The target is a ribbon-helix-helix protein of the copG family from an unclassified Candidatus Bathyarchaeota; the sequence shown may be one domain of it. Proteins of this family typically bind DNA.

Target sequence: MQKTAERLVVPVRFSRSEIEKIDKTVERLGLKSRSELIREATEKYIQEAGSLKVIEIRDNVSLQEAKAEILAYLRHHKEAETFDIANDLRLDLDLTVRALKELWEEGKVS

The binder is a nanobody of 124 residues, numbered here simply in order along the chain.

Starting design: QVQLVESGGGSVQAGGSLRLSCAASGSSGKPKSKAWFRQAPGKGREGVAVISSGTIYADAVKGRFTISQDNAKNTLYLQMNSLKPEDTAMYYCAAGIFVGGSRGALNEKLWHYWGQGTQVTVSS

Structure prediction before any mutation:
């Protein structure tokens, strides 16, 4: 056995609404199980792991609007990182990076 | 403003070692996260090593390269051991803010300040 004949169990928790969406997607795509969907989505995400989360990005946010939203966000999220900020605010990554740099140079964030 | 200047590049035979240095200066505060990136001819710039709350290495260099810093001298280092021809590239120092310790930190788009690079050439 190549030591990889068995799959390991990774316990994860989903909300009820998340499970309902998963089940609908499994049916729509004709997949065999929740586990198959999760494995395929995980593999796809890992293969596409990179600089940008493409979906749900707002495309009409100015730099000044982004800076204001980021400041408001950081009042409630002490341990935030750039990806968290971009994802939670649904901002383009390049815009988020630029906004953070300007705020930092202005002394408004640390 | 943050200025970054790399040094320590050069030519070495496969199996050899080099130590890169990156001196940071400027009038602004000191970004907390530092990294090394590299770019081989005709390829994109890829993350090599990150130091922030912890350290992260690209798989291709894990166990061979070590990132470290000397805060008193504002200097970042990359110790490169067991060098291979595929390590040949222009090496860049980077500094960033709000860059965490996840593998996403190897994404060049997160980094705010960049040096001009130092060439490393590894011959077989």
């Amino acid at each position: 056995m190549q030591k990889t004949a068995e799959r390991l169990v990774v316990p994860v928790r989903f909300s009820r609404s998340e499970i309902e969406k998963i089940d609908k997607t499994v049916e729509r795509l004709g997949l065999k199980s929740r586990s198959e969907l999760i494995r395929e989505a995980t593999e796809k995400y890992i293969q596409e792991a990179g600089s940008l989360k493409v979906i749900e990005i707002r495309d009409n946010v100015s730099l000044q609007e982004a800076k204001a939203e980021i400041l408001a966000y950081l009042r409630h999220h002490k341990e935030a990182e750039t990806f968290d900020i971009a994802n939670d605010l649904r901002l383009d990554l390049d815009l988020t990076v630029r906004a953070l740099k300007e705020l930092w140079e202005e002394g408004k964030v640390s | 403003q943050v200025q970054l200047v790399e040094s320590g590049g050069g030519s070495v035979q496969a199996g050899g070692s080099l130590r890169l240095s990156c001196a940071a200066s400027g009038s602004s505060g000191k970004p907390k996260s530092k990294a090394w990136f590299r770019q081989a001819p005709g390829k994109g710039r890829e993350g090599v090593a990150v130091i922030s709350s912890g350290t992260i290495y690209a798989d291709a260099v894990k166990g061979r390269f070590t990132i470290s810093q000397d805060n008193a001298k504002n200097t970042l280092y990359l110790q490169m051991n067991s060098l291979k021809p595929e390590d040949t590239a222009m090496y860049y120092c980077a500094a960033g803010i709000f860059v965490g310790g996840s593998r996403g930190a190897l994404n060049e788009k997160l980094w705010h300040y960049w040096g001009q690079g130092t060439q490393v050439t590894v011959s077989s």

In its modelled pose, the starting design lies against the target's helices and the loops beside them. Binder residues V2, S28 and P31 rest on target W104. The long CDR3 does most of the work. Its F98 sits among target L74, E81, L100 and V109, while the F98 backbone hydrogen-bonds with T82. I97 touches target L100 and W104, and L110 covers T82, F83 and L93. H112 hydrogen-bonds to the backbone of V97, and Y113 meets K101 and W104 and hydrogen-bonds to E105.

All structures and outcomes here are computed, not measured: each effect comes from comparing how a structure prediction model rates the interfaces. Whether any of these designs really binds is unknown. Each mutant is built on the template, meaning the best design so far.

## S102L with L110N

Q: Two CDR3 substitutions are made together in the starting design: S102L swaps a small polar residue for a greasy one, and L110N does the reverse. What happens?

A: The modelled interaction gets weaker, and the template stays as it was. S102 has no steady target contact to lose, but L110 covers target T82, F83 and L93. In the mutant neither new residue is placed with confidence. A likely reason is that polar N110 suits this greasy patch poorly, though the pair was not separated.

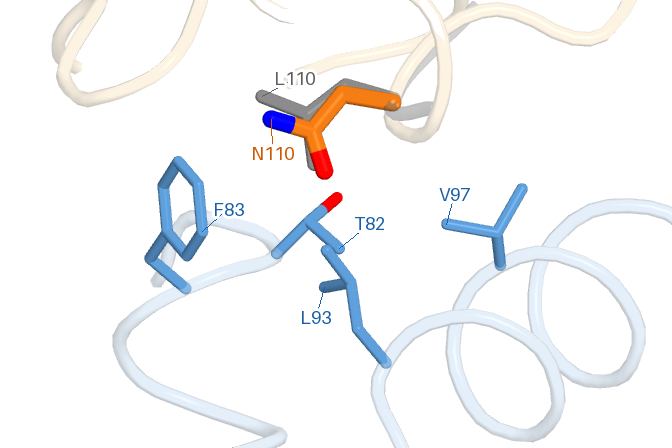
Close-up of L110N, with the old side chain in gray, the new one orange and target residues T82, F83, L93 and V97 in blue, the mutant being laid onto the earlier design's pose. These views use one predicted model apiece and draw its polar contacts as dashes; a bond that most other predictions lack is treated as absent in the text.

## Y113T

Q: Near the end of CDR3, Y113T replaces a large aromatic side chain with a small polar one. How much does the interface depend on that ring?

A: Very little, it seems: the substitution is predicted to be tolerated, with no real change, and the template is kept. Y113 packs against target K101 and W104 and hydrogen-bonds to E105, whereas T113 only grazes K101. Elsewhere, the backbone of I97 gains a hydrogen bond to T82 and H112 now reaches W104. These gains may offset the loss.

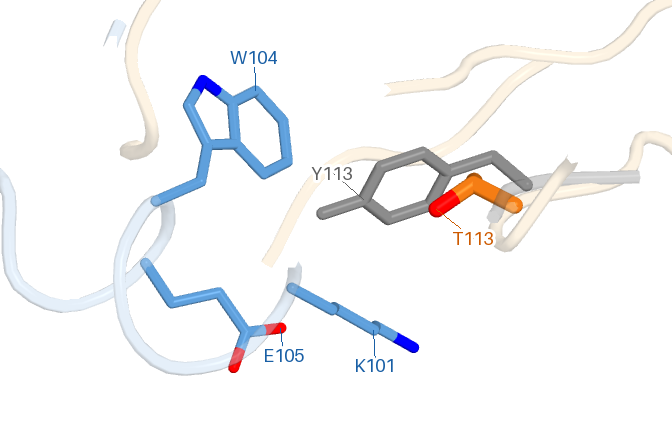
Close-up of Y113T with target residues K101, W104 and E105.

## P31L

Q: In CDR1, P31L exchanges a rigid proline for a longer, more flexible leucine. Does the interface benefit?

A: Yes, the substitution is predicted to be advantageous, and L31 enters the template. Both residues pack on target W104, and S28 loses its own contact with that tryptophan. The gain therefore doesn't come from a longer list of contacts; perhaps leucine's larger greasy surface covers the indole better.

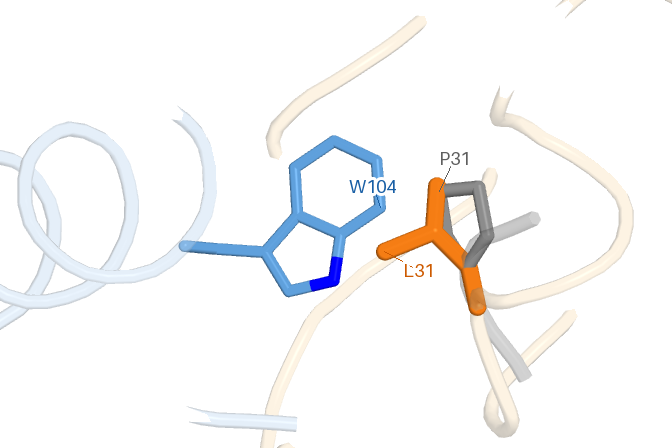
Close-up of P31L with target residue W104.

## F98Y

Q: F98 lies at the heart of the CDR3 contact. F98Y adds one hydroxyl to its ring and changes nothing else. Is that a minor edit?

A: Not in the model, where the interaction gets much weaker; F98 remains in the template. F98 packs on target L74, E81, L100 and V109 and pairs with T82 through its backbone. With Y98, no dependable placement emerges, so there are no contacts to compare. The hydroxyl may sit awkwardly among greasy neighbors, but the contacts alone can't show it.

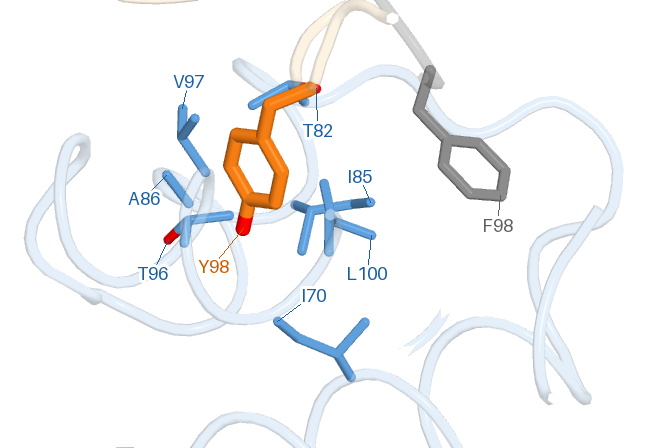
Close-up of F98Y, laid onto the earlier design's pose, with target residues I70, T82, I85, A86, T96, V97 and L100.

## F98Y with G104R

Q: The same F98Y returns, now joined by G104R, which puts a long, positively charged side chain further along CDR3. Does the company matter?

A: It appears to. The pair is predicted to boost binding, and both substitutions join the template. Y98 now packs on target L74, L100 and V109 and keeps the backbone hydrogen bonds with T82. G104 had no steady contact, while R104 lies against F83. Since F98Y alone fared badly on this same template, the benefit depends on the arginine being there, although the contacts don't explain how it helps residue 98.

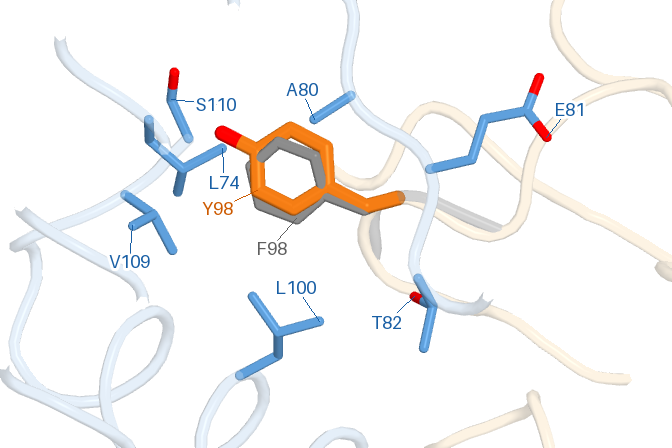
Close-up of F98Y with target residues L74, A80, E81, T82, L100, V109 and S110.

## K30R

Q: K30R, in CDR1, keeps the positive charge but changes the shape of the group carrying it. Does the swap register?

A: Hardly: it is predicted to be neutral, and the template keeps K30. The lysine has no steady target contact, whereas R30 packs on W104. That extra contact brings no visible return, perhaps because other binder residues already cover the tryptophan.

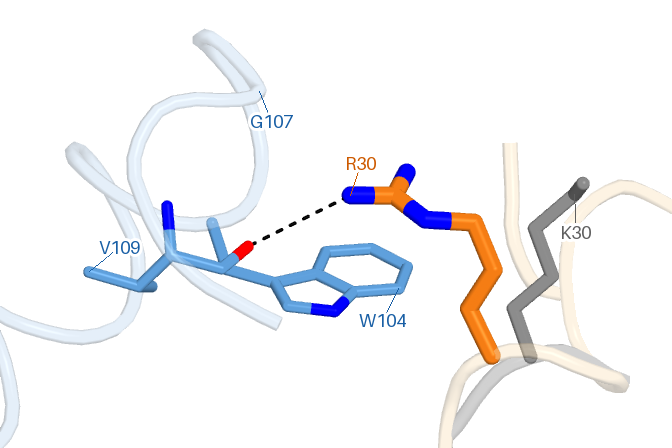
Close-up of K30R with target residues W104, G107 and V109.

## Y98F with G101L

Q: Y98F removes the hydroxyl again, this time with R104 present, while G101L adds a greasy side chain nearby in CDR3. Is this a step forward or back?

A: Back: the pair is predicted to diminish binding, and the template is unchanged. Yet F98 keeps target L74, L100, V109 and the T82 backbone bonds, and even adds E81. L101, like G101 before it, barely reaches E81. The contacts don't account for the drop, and either substitution could be responsible.

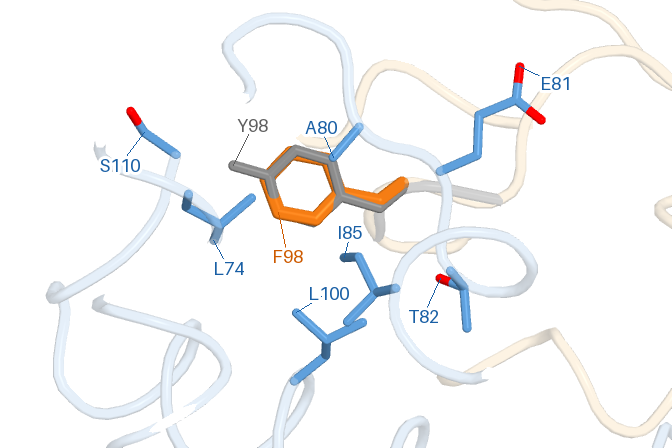
Close-up of Y98F, with the old binder laid onto the new pose and target residues L74, A80, E81, T82, I85, L100 and S110.

## I97V with G100R

Q: I97V trims one carbon from a greasy CDR3 side chain, and G100R places a bulky charged one where there was none. Can the loop absorb both?

A: The model says no, and the interaction gets much weaker. The template keeps I97, which packs on target W104 and hydrogen-bonds to T82 through its backbone, and G100, which just brushes E81. Neither replacement is placed reliably. As I97V is a small change, the bulk of R100 is the likelier culprit, but that is a guess from size alone.

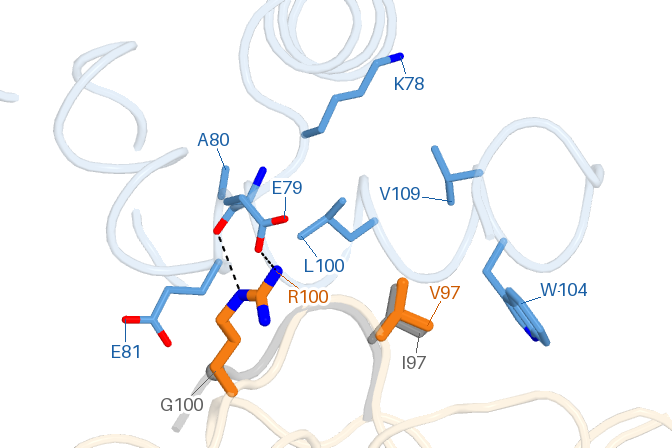
Close-up of I97V and G100R with target residues K78, E79, A80, E81, L100, W104 and V109.

## L31A with Y98G

Q: Two side chains are cut back at once: L31A in CDR1 and Y98G in CDR3. Can the backbone contacts hold the interface by themselves?

A: Not fully; the double substitution is predicted to be damaging, and neither change is kept. A31 scarcely meets target W104, which L31 covers. G98 retains the backbone hydrogen bonds with T82 but gives up L74, L100 and V109. Lost greasy surface probably explains the result, though the shares of the two positions are unknown.

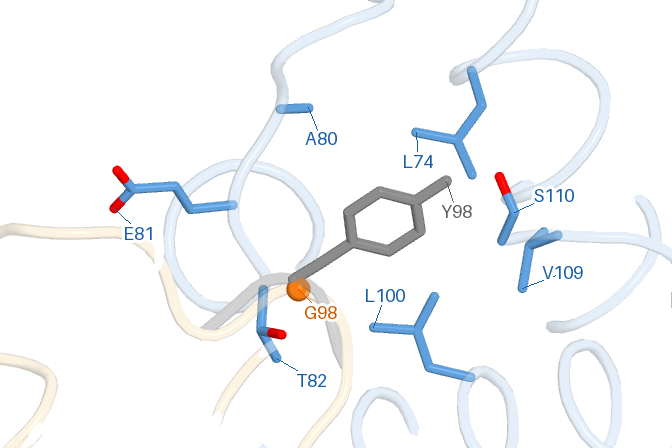
Close-up of Y98G with target residues L74, A80, E81, T82, L100, V109 and S110.

## Y98H

Q: Y98H replaces the tyrosine with a smaller ring that is more polar. Can histidine do the job here?

A: It can, and the modelled interaction gets stronger, so H98 goes into the template. The histidine still packs on target L74 and L100, and the T82 backbone bonds persist. It gives up V109, but its side chain hydrogen-bonds to the backbone of A80. That new polar contact plausibly repays the lost packing.

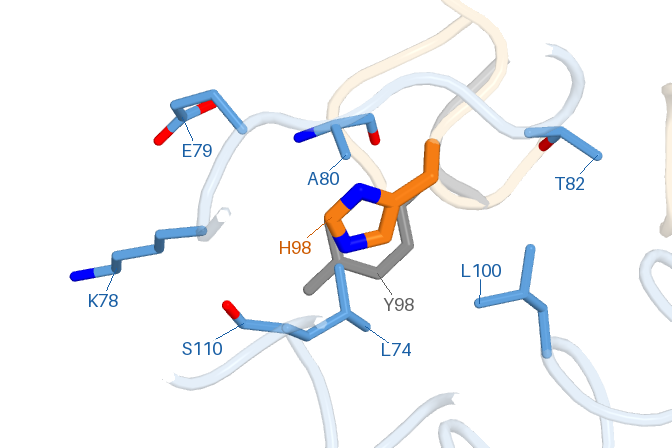
Close-up of Y98H with target residues L74, K78, E79, A80, T82, L100 and S110.

## L31E with L110W

Q: L31E brings a negative charge into CDR1, and L110W puts a much larger ring into CDR3. What do they do together?

A: Together they are predicted to be severely damaging, and the template retains both leucines. L31 packs on target W104 and L110 on T82 and L93; the model finds no trustworthy position for either replacement. A charge is a poor match for a greasy contact and tryptophan may be too big for its site, but the pair doesn't say which matters more.

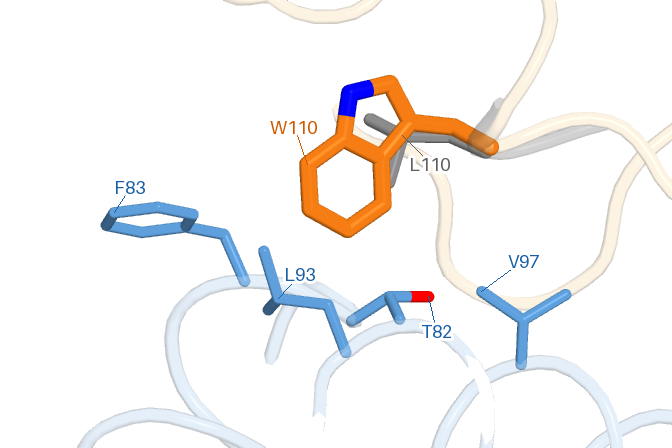
Close-up of L110W with target residues T82, F83, L93 and V97.

## S27V with H112W

Q: S27V makes a CDR1 residue greasier, and H112W trades a hydrogen-bonding ring in CDR3 for a larger aromatic one. Is the trade worthwhile?

A: It is predicted to be advantageous, and both substitutions are carried forward. Residue 27 packs on target W104 before and after. H112 gives up its hydrogen bond to the V97 backbone, while W112 spreads over L100, K101 and W104. R104 also forms a salt bridge with D84, and N107 reaches F83. Against this, V2 leaves W104, I97 leaves L100 and H98 leaves L74. Broader aromatic cover may be the reason, but the credit belongs to the pair.

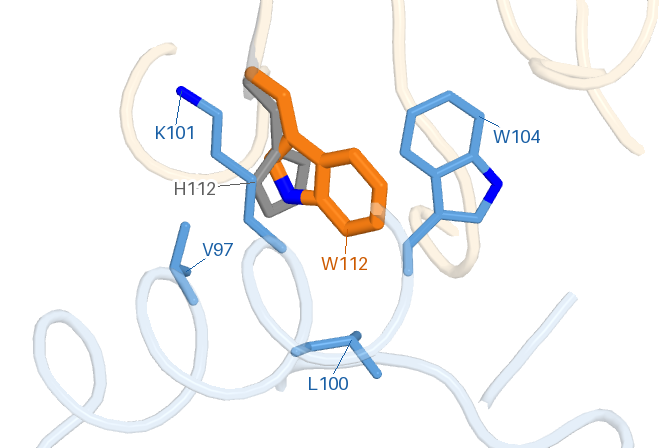
Close-up of H112W with target residues V97, L100, K101 and W104.

## L31I with K109Y

Q: L31I merely moves a branch within a greasy side chain, whereas K109Y exchanges a positive charge for an aromatic ring in CDR3. How does the mutant fare?

A: Badly: the modelled interaction gets much weaker, and the template stands. I31 still packs on target W104. K109 forms a salt bridge with D94, while Y109 only skims D94 and V97. Losing that charge pairing is a reasonable explanation, though L31I can't be cleared.

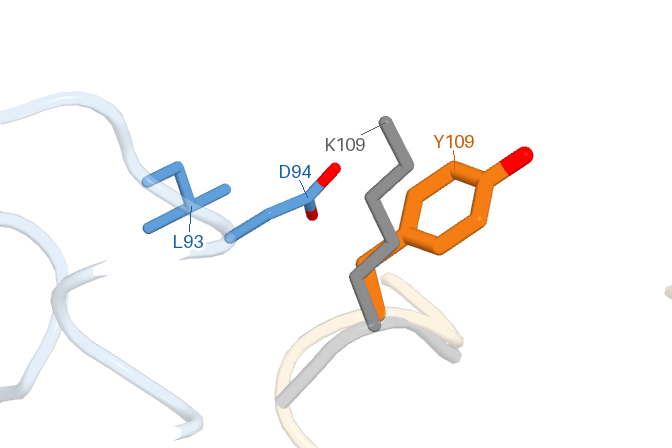
Close-up of K109Y with target residues L93 and D94.

## L31F

Q: L31F stands alone, setting an aromatic ring against target W104 in place of leucine. Do two rings make a better match?

A: Not here, as the substitution is predicted to diminish binding sharply, and L31 stays. F31 packs on W104 just as L31 does, so the listed contacts don't explain the fall. The ring's different size and shape may simply fit less well.

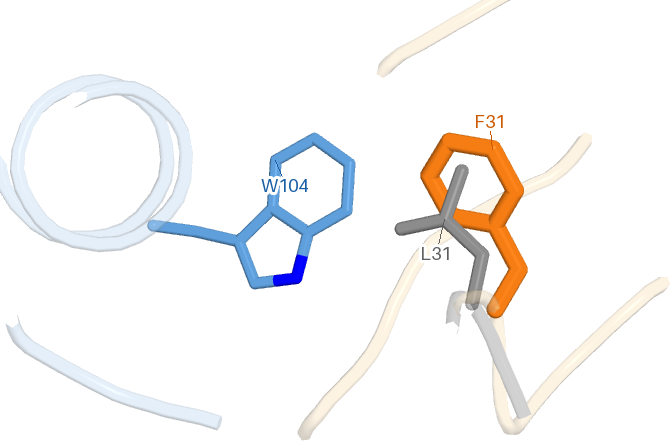
Close-up of L31F with target residue W104.

## H98Y

Q: Residue 98 is revisited. H98Y restores tyrosine in a template that now also holds V27 and W112. Which ring does the model prefer?

A: Tyrosine, this time: the change is predicted to boost binding, and Y98 returns to the template. H98 hydrogen-bonds to the backbones of target A80 and S110 but packs only on L100. Y98 gives up those side-chain bonds and packs on L74, E81, L100 and V109, with the T82 backbone bonds intact. Greater buried surface probably outweighs the lost bonds in this setting.

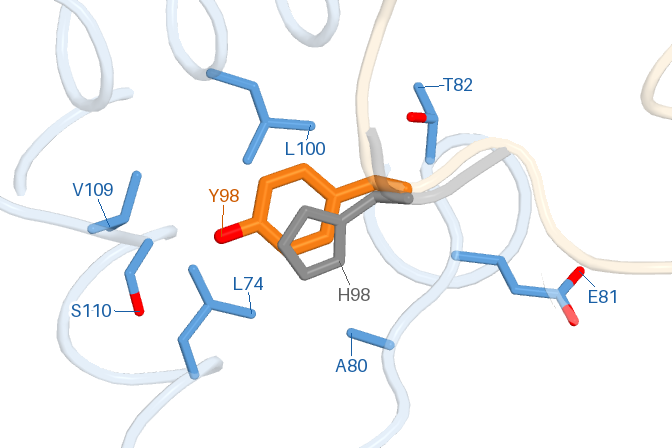
Close-up of H98Y, with the old binder laid onto the new pose and target residues L74, A80, E81, T82, L100, V109 and S110.

## K30R, on the newer template

Q: K30R is tried again, now with a changed CDR1 and CDR3 around it. Has the context altered its effect?

A: No, it is once more predicted to be tolerated without gain or loss, and K30 is retained. K30 barely meets target W104, and R30 packs on it. As before, the added contact makes no difference to the predicted strength.

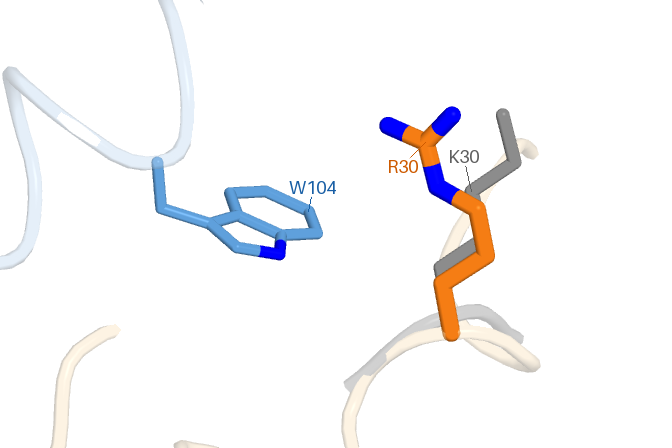
Close-up of K30R with target residue W104.

## S102G with R104Y

Q: In CDR3, S102G removes a small side chain and R104Y replaces the arginine with an uncharged ring. What does the interface lose?

A: A great deal: the pair is predicted to be highly damaging, and the template is unaltered. S102 packs on target K32, a contact G102 lacks. R104 forms salt bridges with E81 and D84, hydrogen-bonds to the backbone of G30 and packs on G30, L31, K32 and F83, despite the like charge of K32. Y104 keeps only F83. The lost charge pairing is the likely main cause, though the edits came together.

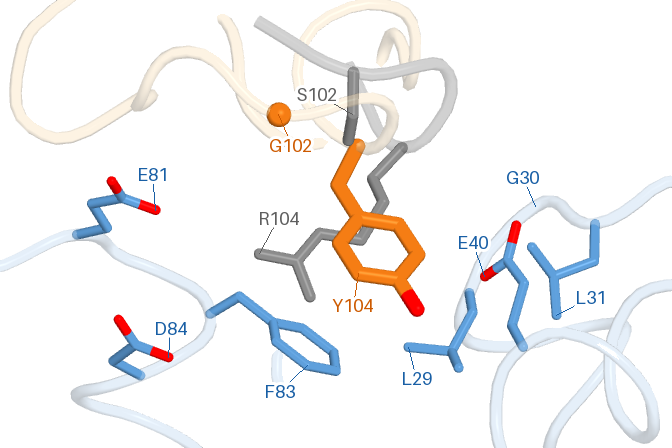
Close-up of R104Y and S102G with target residues L29, G30, L31, E40, E81, F83 and D84.

## Y98W with R104E

Q: Y98W enlarges the central ring, and R104E reverses the charge at 104. Can the interface adapt?

A: Apparently not, since the modelled interaction gets much weaker and the template is kept. W98 holds on to target E81, L100, V109 and the T82 bonds, swapping L74 for S110. E104 touches only F83, and N107 loses that same phenylalanine, while L110 gains L93. A negative charge near acidic E81 and D84 is an unfavorable match, which probably contributes, but W98 may do so too.

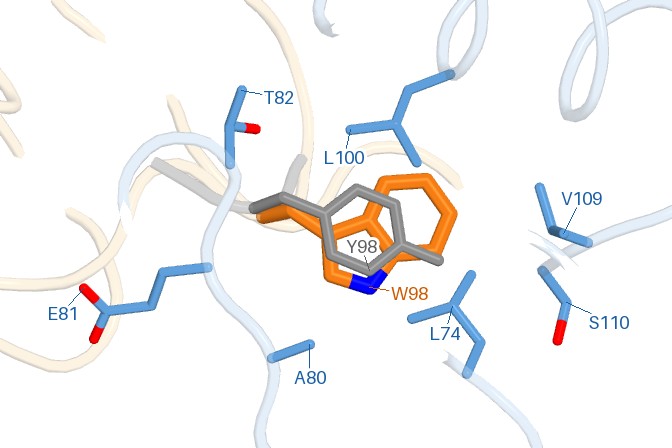
Close-up of Y98W, with the old binder laid onto the new pose and target residues L74, A80, E81, T82, L100, V109 and S110.

## What this target wants from a binder

The best design overall is the H98Y mutant. Relative to the start it carries S27V, P31L, F98Y, G104R and H112W, and its modelled interaction is far stronger.

Final design: QVQLVESGGGSVQAGGSLRLSCAASGVSGKLKSKAWFRQAPGKGREGVAVISSGTIYADAVKGRFTISQDNAKNTLYLQMNSLKPEDTAMYYCAAGIYVGGSRRALNEKLWWYWGQGTQVTVSS

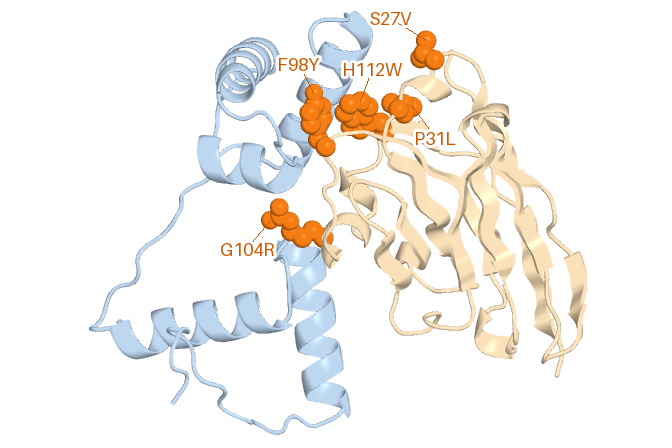
The whole final complex, with the target in pale blue, the binder in pale orange and the side chains that differ from the start as orange spheres.

The predictions favor greasy and aromatic cover over target W104. At binder position 31, leucine does best: proline is weaker and phenylalanine much weaker, while alanine, glutamate and isoleucine appear only in losing pairs. W112 adds aromatic cover, though it arrived with V27.

Position 98 calls for a ring among L74, E81, L100 and V109, with its backbone bonded to T82. Tyrosine or histidine can lead, depending on the surroundings, and tyrosine did poorly before R104 was present. Glycine and tryptophan there belong to losing pairs.

At 104, the predictions favor a positive charge facing E81 and D84; both replacements lowered the prediction sharply, each alongside another edit. K109, near L93 and D94, and L110, over T82 and F83, also look worth keeping, again on paired evidence. Positions 30 and 113 leave more freedom: K30R was neutral twice, and Y113T was neutral in the starting design.

What to avoid, then, is negative charge at 31 or 104, polar or oversized residues at 110, and bulk at 100, with the caution that each of these warnings rests on edits made in pairs.